The target is a putative PIN family toxin component of a toxin-antitoxin system, from unclassified Candidatus Omnitrophota, possibly a single domain of it: MKAAIDTNVIVSGLIKSPSCRKVIRALEKKEFVAVVSPAIISELVGVISRPKFKGAINQEIASKIVYALKSQALLVRPSVKIDAIKADPDDNMFLEAAITAKANVIVSMDKHLLALVTFRNIPIVLPEEFLKRLHRACR

The starting design is an 84-residue minibinder: SAFEFATDILFAVGLYLIGNEKGFKKDLKELIKKQKNSKIRKAAEKFVEKVKKKLKEIDDDKKFRRAFRKLWKEFEKDLEEIEQ

Folding the sequences together gives this model.
């Protein structure tokens, strides 16, 4: 199963969210293939480097995620430009990566992404729904 | 390939941005040592120095992320031109 993961899911899992933490653990256990692009990586490392997160996200934990993505993620270079989300154009990078990689799902907590419900037959789901789909695939 | 090298540089810079300077220095040194093309090495060094400069200049997270994406695109373009 290939999944494009919104950076807010990764950040929330590093801080406190139980469902988002389960997504991170599933990635570390190689239970799914994370789809990323250079734009997504740059956004993630920019967000987790913010000073306000240093008390909640330590360097060692953040380094584990960077190395996990480096070793395990499917890296794509999208050539298609998508402008489906007007309110926050930066969110379109997840759609672009998902289409380029032919991802099975997009995982997000962002209301703008979730409001699409699907994008070109790719479902956009909350972390809990993603975990249900992942567990059903294992059965 | 130049894309794989660029991606490894991006991950190394990620370590720098999250405060893992030891991991950054180690990984960057290995990547530069293995890269035999002097033009590609110089492009990577230029990208790294520009990221460090922007990190010092820009306090706002959203502005920094936009500047970083722009620097990344410049680096990708430099590598494409070198490969031609």
């Amino acid at each position: 199963m290939k999944a494009a993961i919104d950076t807010n899911v990764i950040v929330s899992g590093l801080i406190k969210s139980p469902s988002c933490r389960k997504v991170i653990r599933a990635l570390e256990k190689k239970e799914f293939v994370a789809v990323v692009s250079p734009a997504i990586i740059s956004e993630l490392v920019g967000v987790i480097s913010r000073p306000k997160f240093k008390g909640a996200i330590n360097q060692e934990i953040a380094s584990k995620i960077v190395y996990a993505l480096k070793s395990q993620a499917l890296l794509v270079r999208p050539s298609v430009k998508i402008d489906a989300i007007k309110a926050d154009p930066d969110d379109n990078m997840f759609l672009e990566a998902a289409i380029t990689a032919k991802a099975n799902v997009i995982v997000s907590m962002d209301k703008h992404l979730l409001a699409l419900v699907t994008f070109r037959n790719i479902p956009i789901v909350l972390p809990e729904e993603f975990l249900k789909r992942l567990h059903r695939a294992c059965r | 390939s130049a894309f794989e090298f660029a991606t490894d540089i991006l991950f190394a810079v990620g370590l720098y941005l999250i405060g893992n300077e030891k991991g950054f220095k180690k990984d960057l040194k290995e990547l530069i040592k293995k890269q035999k093309n002097s033009k590609i090495r110089k492009a990577a060094e230029k990208f790294v120095e520009k990221v460090k400069k922007k990190l010092k200049e820009i306090d706002d997270d959203k502005k920094f992320r936009r500047a970083f994406r722009k620097l990344w695109k410049e680096f990708e373009k430099d590598l494409e031109e070198i490969e031609q």

The site is a mostly helical face of the target, with a hydrophobic stretch around I41, V45, I48, V66 and L69 and charged residues such as E43, R50, K70 and R77 along its edges. The binder lays helix 1 across it, from F3 by target L75 to I18 by target A62, while helix 4 follows the target from P38 to R50. All structures and outcomes here come from computation, and none is a laboratory measurement.

Each round changes the template, meaning the best design so far, and is compared with it. Changes always refer to binder residues.

Round 1 makes R66K in helix 4, where the arginine has no lasting contact with the target. The change is predicted to be neutral, and the template stays. The lysine makes no contact either, so this probably just trades one positive side chain for another outside the interface.

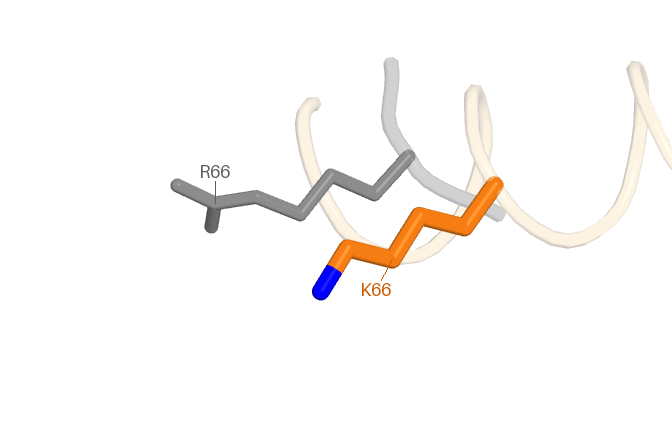
R66K, with the old side chain in gray and the new in orange; target residues, blue in these close-ups, are too distant to appear here. Each close-up shows one of several predicted models, with close polar atoms joined by dashes; some don't hold up in repeat predictions, and the text doesn't count them.

Round 2 makes E4Y/F11Y in helix 1. E4 has no steady partner, while F11 rests against target I41, L69 and K70. Computed binding goes up, and the pair becomes part of the template. Y4 now lies on target L75. Y11 keeps the old ring's contacts, adds target V66 and forms a hydrogen bond to the backbone of target L69. Both plausibly cover more hydrophobic surface, but this round cannot divide the credit.

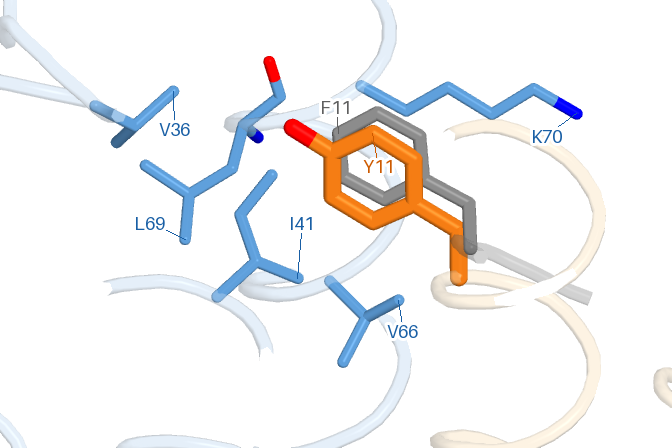
F11Y beside target I41, V66, L69 and K70.

Round 3 makes Y11Q/N20S. Y11 occupies the patch just described, and N20, in the loop after helix 1, touches target Q59 and hydrogen-bonds to target S63. The design is far less likely to bind, by the model, and is dropped. Q11 finds the backbone of target V66 and Y67 but leaves I41 and L69, and S20 loses the bond to S63. New polar contacts seem a poor exchange for a ring on hydrophobic surface, although the shorter loop residue may share the blame.

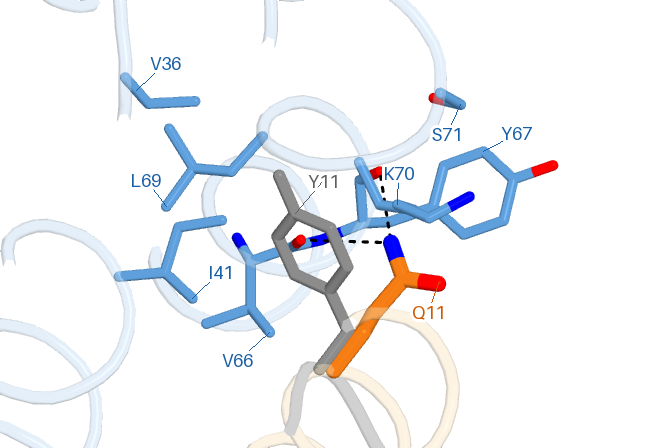
Y11Q near target I41, V66, Y67, L69 and K70.

Round 4 tries I18L at the end of helix 1, where the isoleucine nestles against target I48, A62 and S63. Computed binding goes down, so I18 stays. Leucine still reaches target I48 and A62 but no longer S63. The two side chains have the same size and similar hydrophobicity, which suggests that this spot is sensitive to shape.

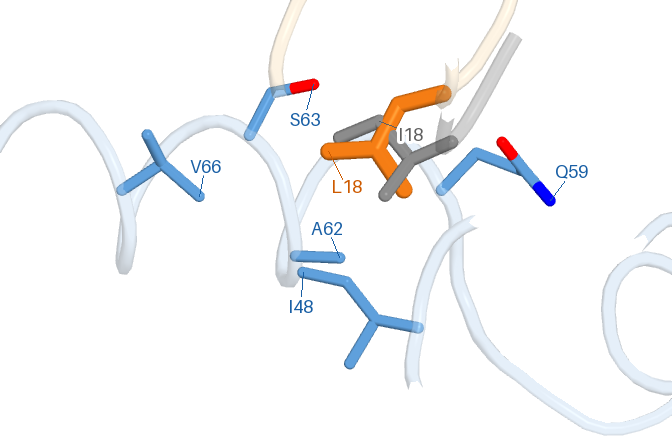
I18L among target I48, A62 and S63.

Round 5 combines I18F with R69L, replacing that same isoleucine and a helix 4 arginine that forms salt bridges with target E43 and D90 in the starting model. The pair is predicted to be strongly deleterious and is set aside. F18, like leucine, misses target S63, and binder N20 loses its hydrogen bond there. L69 touches target S42 but cannot pair with an acid. Poorer fit and lost charge pairing may both contribute.

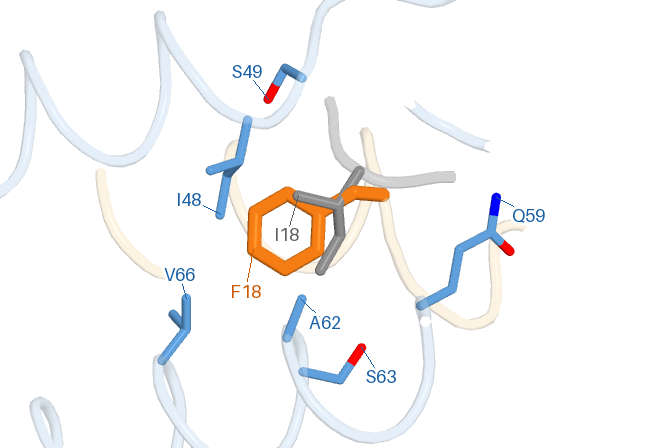
I18F among target I48, A62 and S63.

Round 6 makes T7V, at a helix 1 position that leans on target L75. Computed binding holds steady, and the change is not kept. Valine has nearly the shape of threonine and makes the same contact, so the hydroxyl appears to matter little.

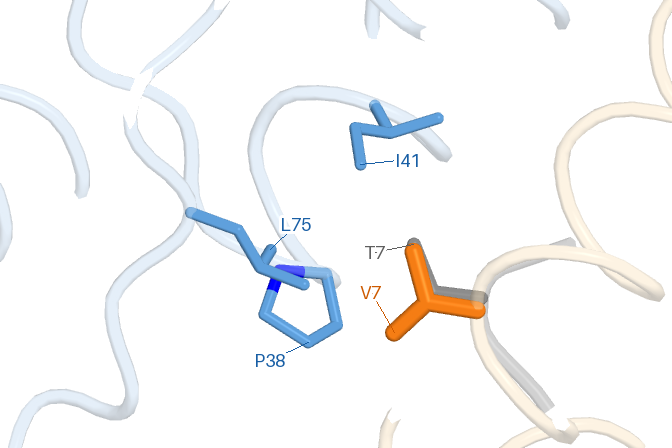
T7V next to target P38, I41 and L75.

Round 7 makes K34S/F64Y. K34, in helix 2, does not engage the target, and F64, in helix 4, only grazes target S49. The result is predicted to be neutral, leaving the template as it is. S34 makes no contact, but Y64 hydrogen-bonds to the side chain and backbone of target S49 and lies against R50 and P51. Meanwhile binder I18 and N20 lose their hold on target S63, which may offset the gain.

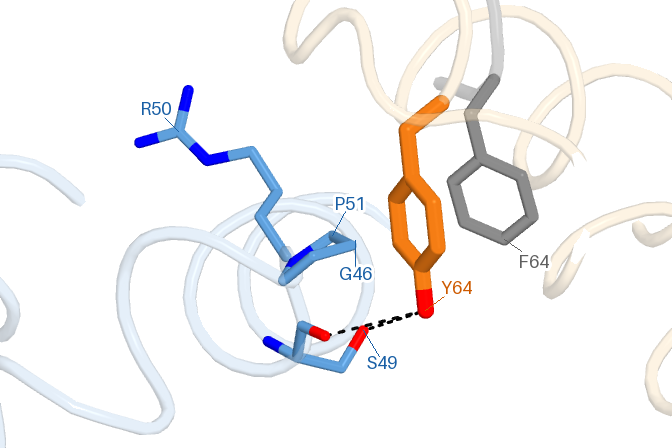
F64Y beside target S49, R50 and P51.

Round 8 makes R65Y/E80A in helix 4. In the template, R65 forms a salt bridge with target E43 and touches G46 and V47, while E80 has no stable contact. The design is about as likely to bind, by the model, and is not adopted. Y65 lies on target E43 and G46, and A80 touches nothing. Binder D61 and R69 also lose salt bridges, to target R50 and E43 respectively, so these exposed ion pairs may be worth little, or the ring may compensate.

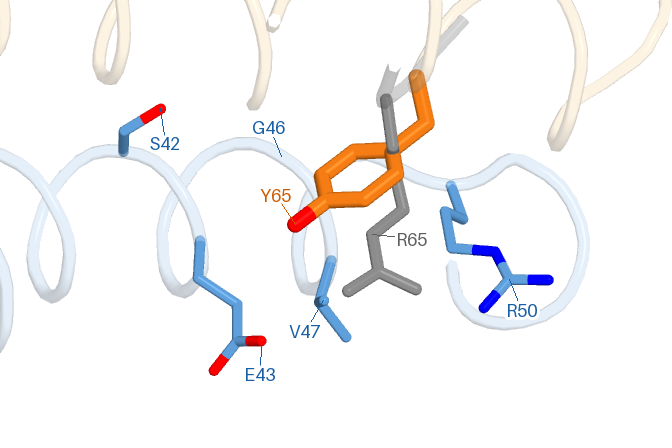
R65Y near target E43, G46, V47 and R50.

Round 9 takes F64Y alone, again replacing the ring that just brushes target S49. The change is predicted to be beneficial and joins the template. Y64 makes the same contacts as in round 7, but here the binder keeps its hold on target S63, and the backbone of binder G19 gains a hydrogen bond to target Q59. The hydroxyl probably gives a loosely placed ring a polar anchor. Round 7 may have differed because of K34S, though that residue has no target contact to explain it.

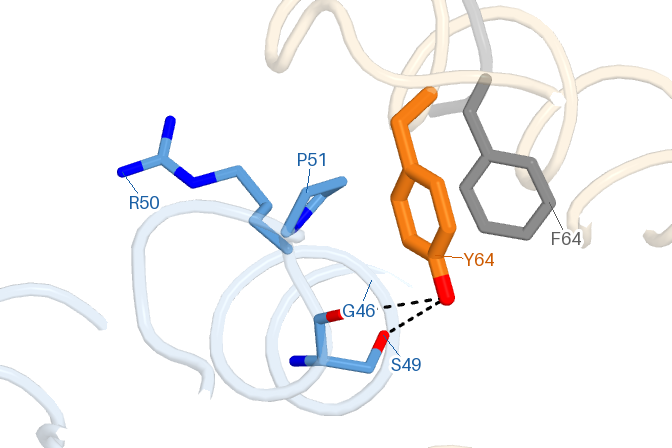
F64Y on its own, with target G46, S49, R50 and P51.

Round 10 makes N20L/D61E. N20 hydrogen-bonds to target S63, and D61, in helix 4, touches target R50 and K52 and bonds to the K52 backbone. Computed binding falls, and both changes are discarded. L20 finds no steady partner, and binder G19 loses its bond to target Q59. E61 gains a salt bridge with target R50 but gives up K52. The original short polar side chains seem better matched to these edges, though their effects cannot be separated.

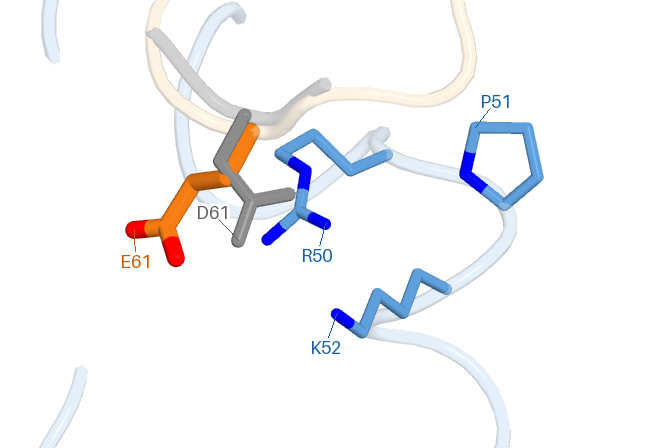
D61E beside target R50, P51 and K52.

Round 11 makes F3A/G14E in helix 1. F3 covers target P38, L75 and R77, while G14 only skims target V45. Computed binding drops sharply, and the template stands. A3 is left with a backbone hydrogen bond to target R77, and binder Y4 slips off target L75. E14 reaches target L44, V45 and V66, putting a carboxylate among hydrophobic side chains. Either losing the ring or burying the charge could be costly.

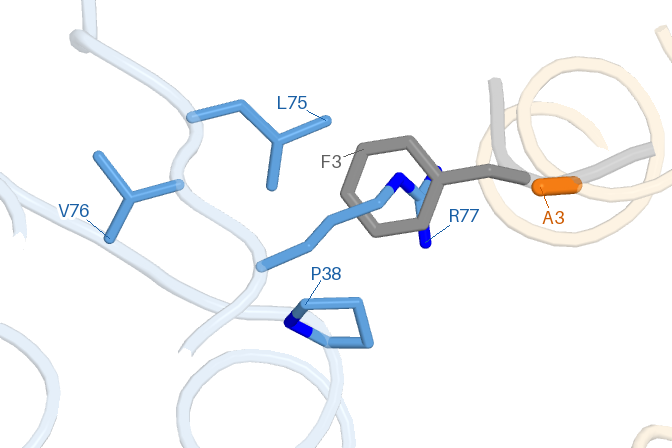
F3A near target P38, L75 and R77.

Round 12 makes Y11F/D59E. Y11 sits on target I41, V66, L69 and K70, bonded to the L69 backbone, and D59, in a binder loop, lightly touches target P51. The design is less likely to bind, by the model, and is not kept. F11 loses the hydrogen bond and target V66, and E59 has no lasting contact. Binder G19 and N20 also lose their bonds to target Q59 and S63, so the cost may lie away from either changed residue.

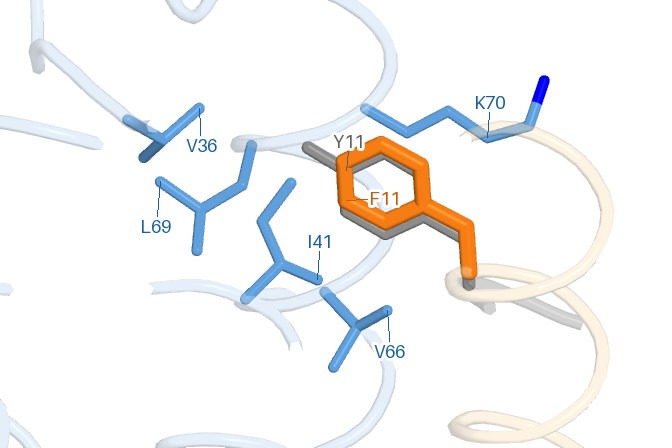
Y11F with target I41, V66, L69 and K70.

Round 13 returns to T7V, with the threonine still against target L75. It is again predicted to be neutral, and T7 remains. Valine now touches target P38 as well, to no evident advantage, so either small branched residue appears to serve.

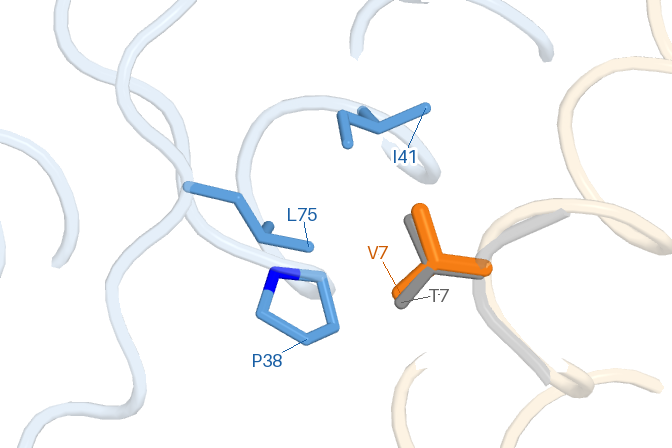
T7V between target P38, I41 and L75.

Round 14 isolates Y11F, removing the hydroxyl that bonds to the backbone of target L69. Computed binding is essentially unchanged, and the template keeps Y11. F11 retains target I41, V66, L69 and K70, suggesting that the ring does the work here. That points toward D59E, or the combination, in round 12, and hints that E4Y mattered in round 2.

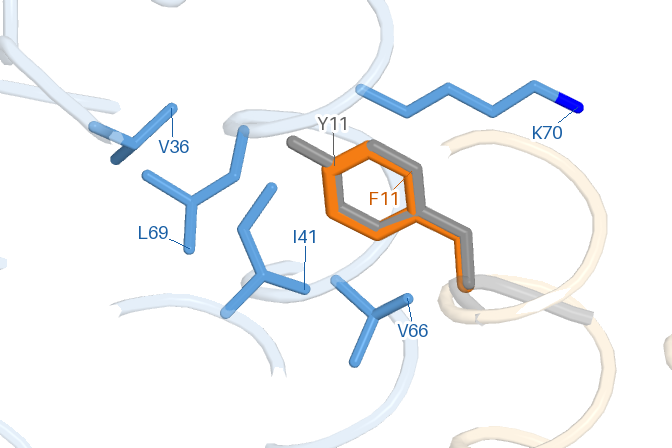
Y11F alone, against target I41, V66, L69 and K70.

Round 15 makes L10V/G14L, one turn apart on helix 1. L10 contacts target I41 and S42, and G14 hardly reaches target V45. The design is more likely to bind, by the model, and becomes the template. V10 withdraws to a glancing contact with target I41, while L14 fits against target L44, V45, I48 and V66. Binder L17 also settles onto target V45 and I48. Leucine probably fills the gap that glycine left, without the charge glutamate brought in round 11, although the smaller V10 may help it fit.

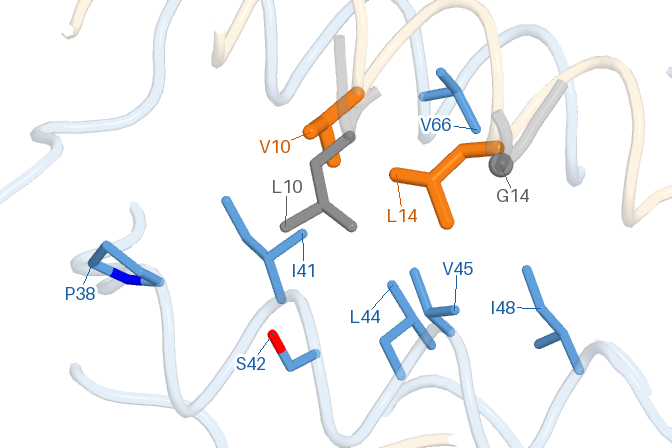
G14L and L10V, with target I41, S42, L44, V45, I48 and V66.

Round 16 tries W72M in helix 4, where the tryptophan covers target P38 and I41. The change is predicted to be deleterious, so W72 stays. Methionine leaves both and only brushes target S42, and binder L17 loses target V45 and I48. A slim, flexible chain apparently cannot replace the broad indole ring.

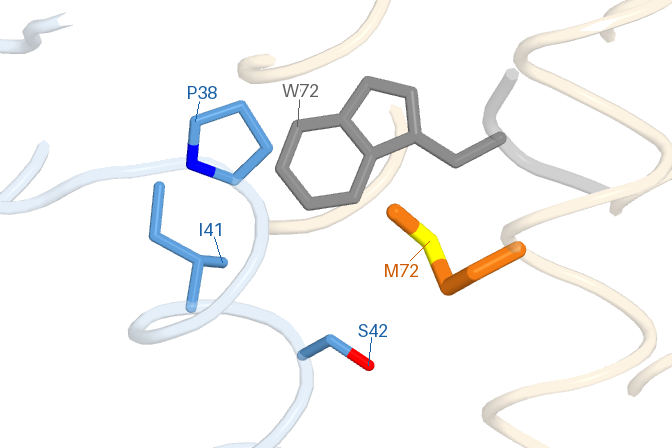
W72M near target P38, I41 and S42.

Round 17 makes Y11F/L14G. Y11 lies on target I41, V66, L69 and K70, and L14 on target L44, V45, I48 and V66. Computed binding goes down steeply, and the pair is rejected. F11 keeps the tyrosine's contacts, but G14 barely reaches target V45, and binder L17 comes away from target V45 and I48. Since Y11F alone was neutral on the previous template, losing the leucine is the likely cause.

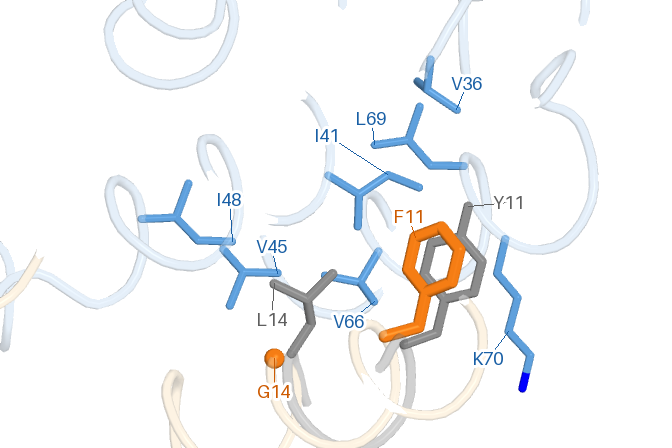
Y11F and L14G, with target I41, V45, I48, V66, L69 and K70.

The best design is therefore the one from round 15, carrying E4Y/L10V/F11Y/G14L/F64Y. It is far more likely than the starting design to bind, by the model, and its interface is predicted with confidence: SAFYFATDIVYAVLLYLIGNEKGFKKDLKELIKKQKNSKIRKAAEKFVEKVKKKLKEIDDDKKYRRAFRKLWKEFEKDLEEIEQ

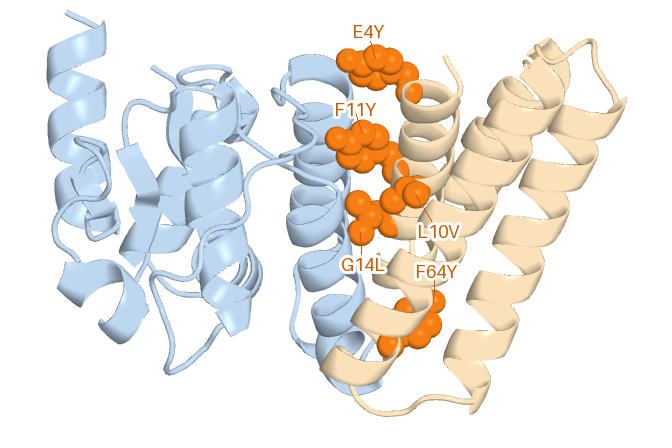
The final complex, with the target in pale blue, the binder in pale orange and side chains that differ from the start as orange spheres.

For this target, the predictions favor a well-filled hydrophobic center. On binder helix 1, that means leucine at 14 against target L44, V45, I48 and V66, flanked by L15 and L17, and an aromatic ring at 11, either tyrosine or phenylalanine, over target I41 and L69. Position 18 prefers isoleucine near target A62 and S63. Toward target P38 and L75, the favored designs carry rings at binder 3, 4 and 72, with the clearest evidence for W72, while 7 accepts threonine or valine.

At the edges, the predictions favor tyrosine at binder 64 beside target S49 and, less certainly, the short polar N20 and D61. An extra salt bridge is no guarantee of a computed gain. The things to avoid are glycine or a charge at 14, glutamine at 11, leucine or phenylalanine at 18, and trimming the rings at 3 or 72, though of these only I18L and W72M were tested singly.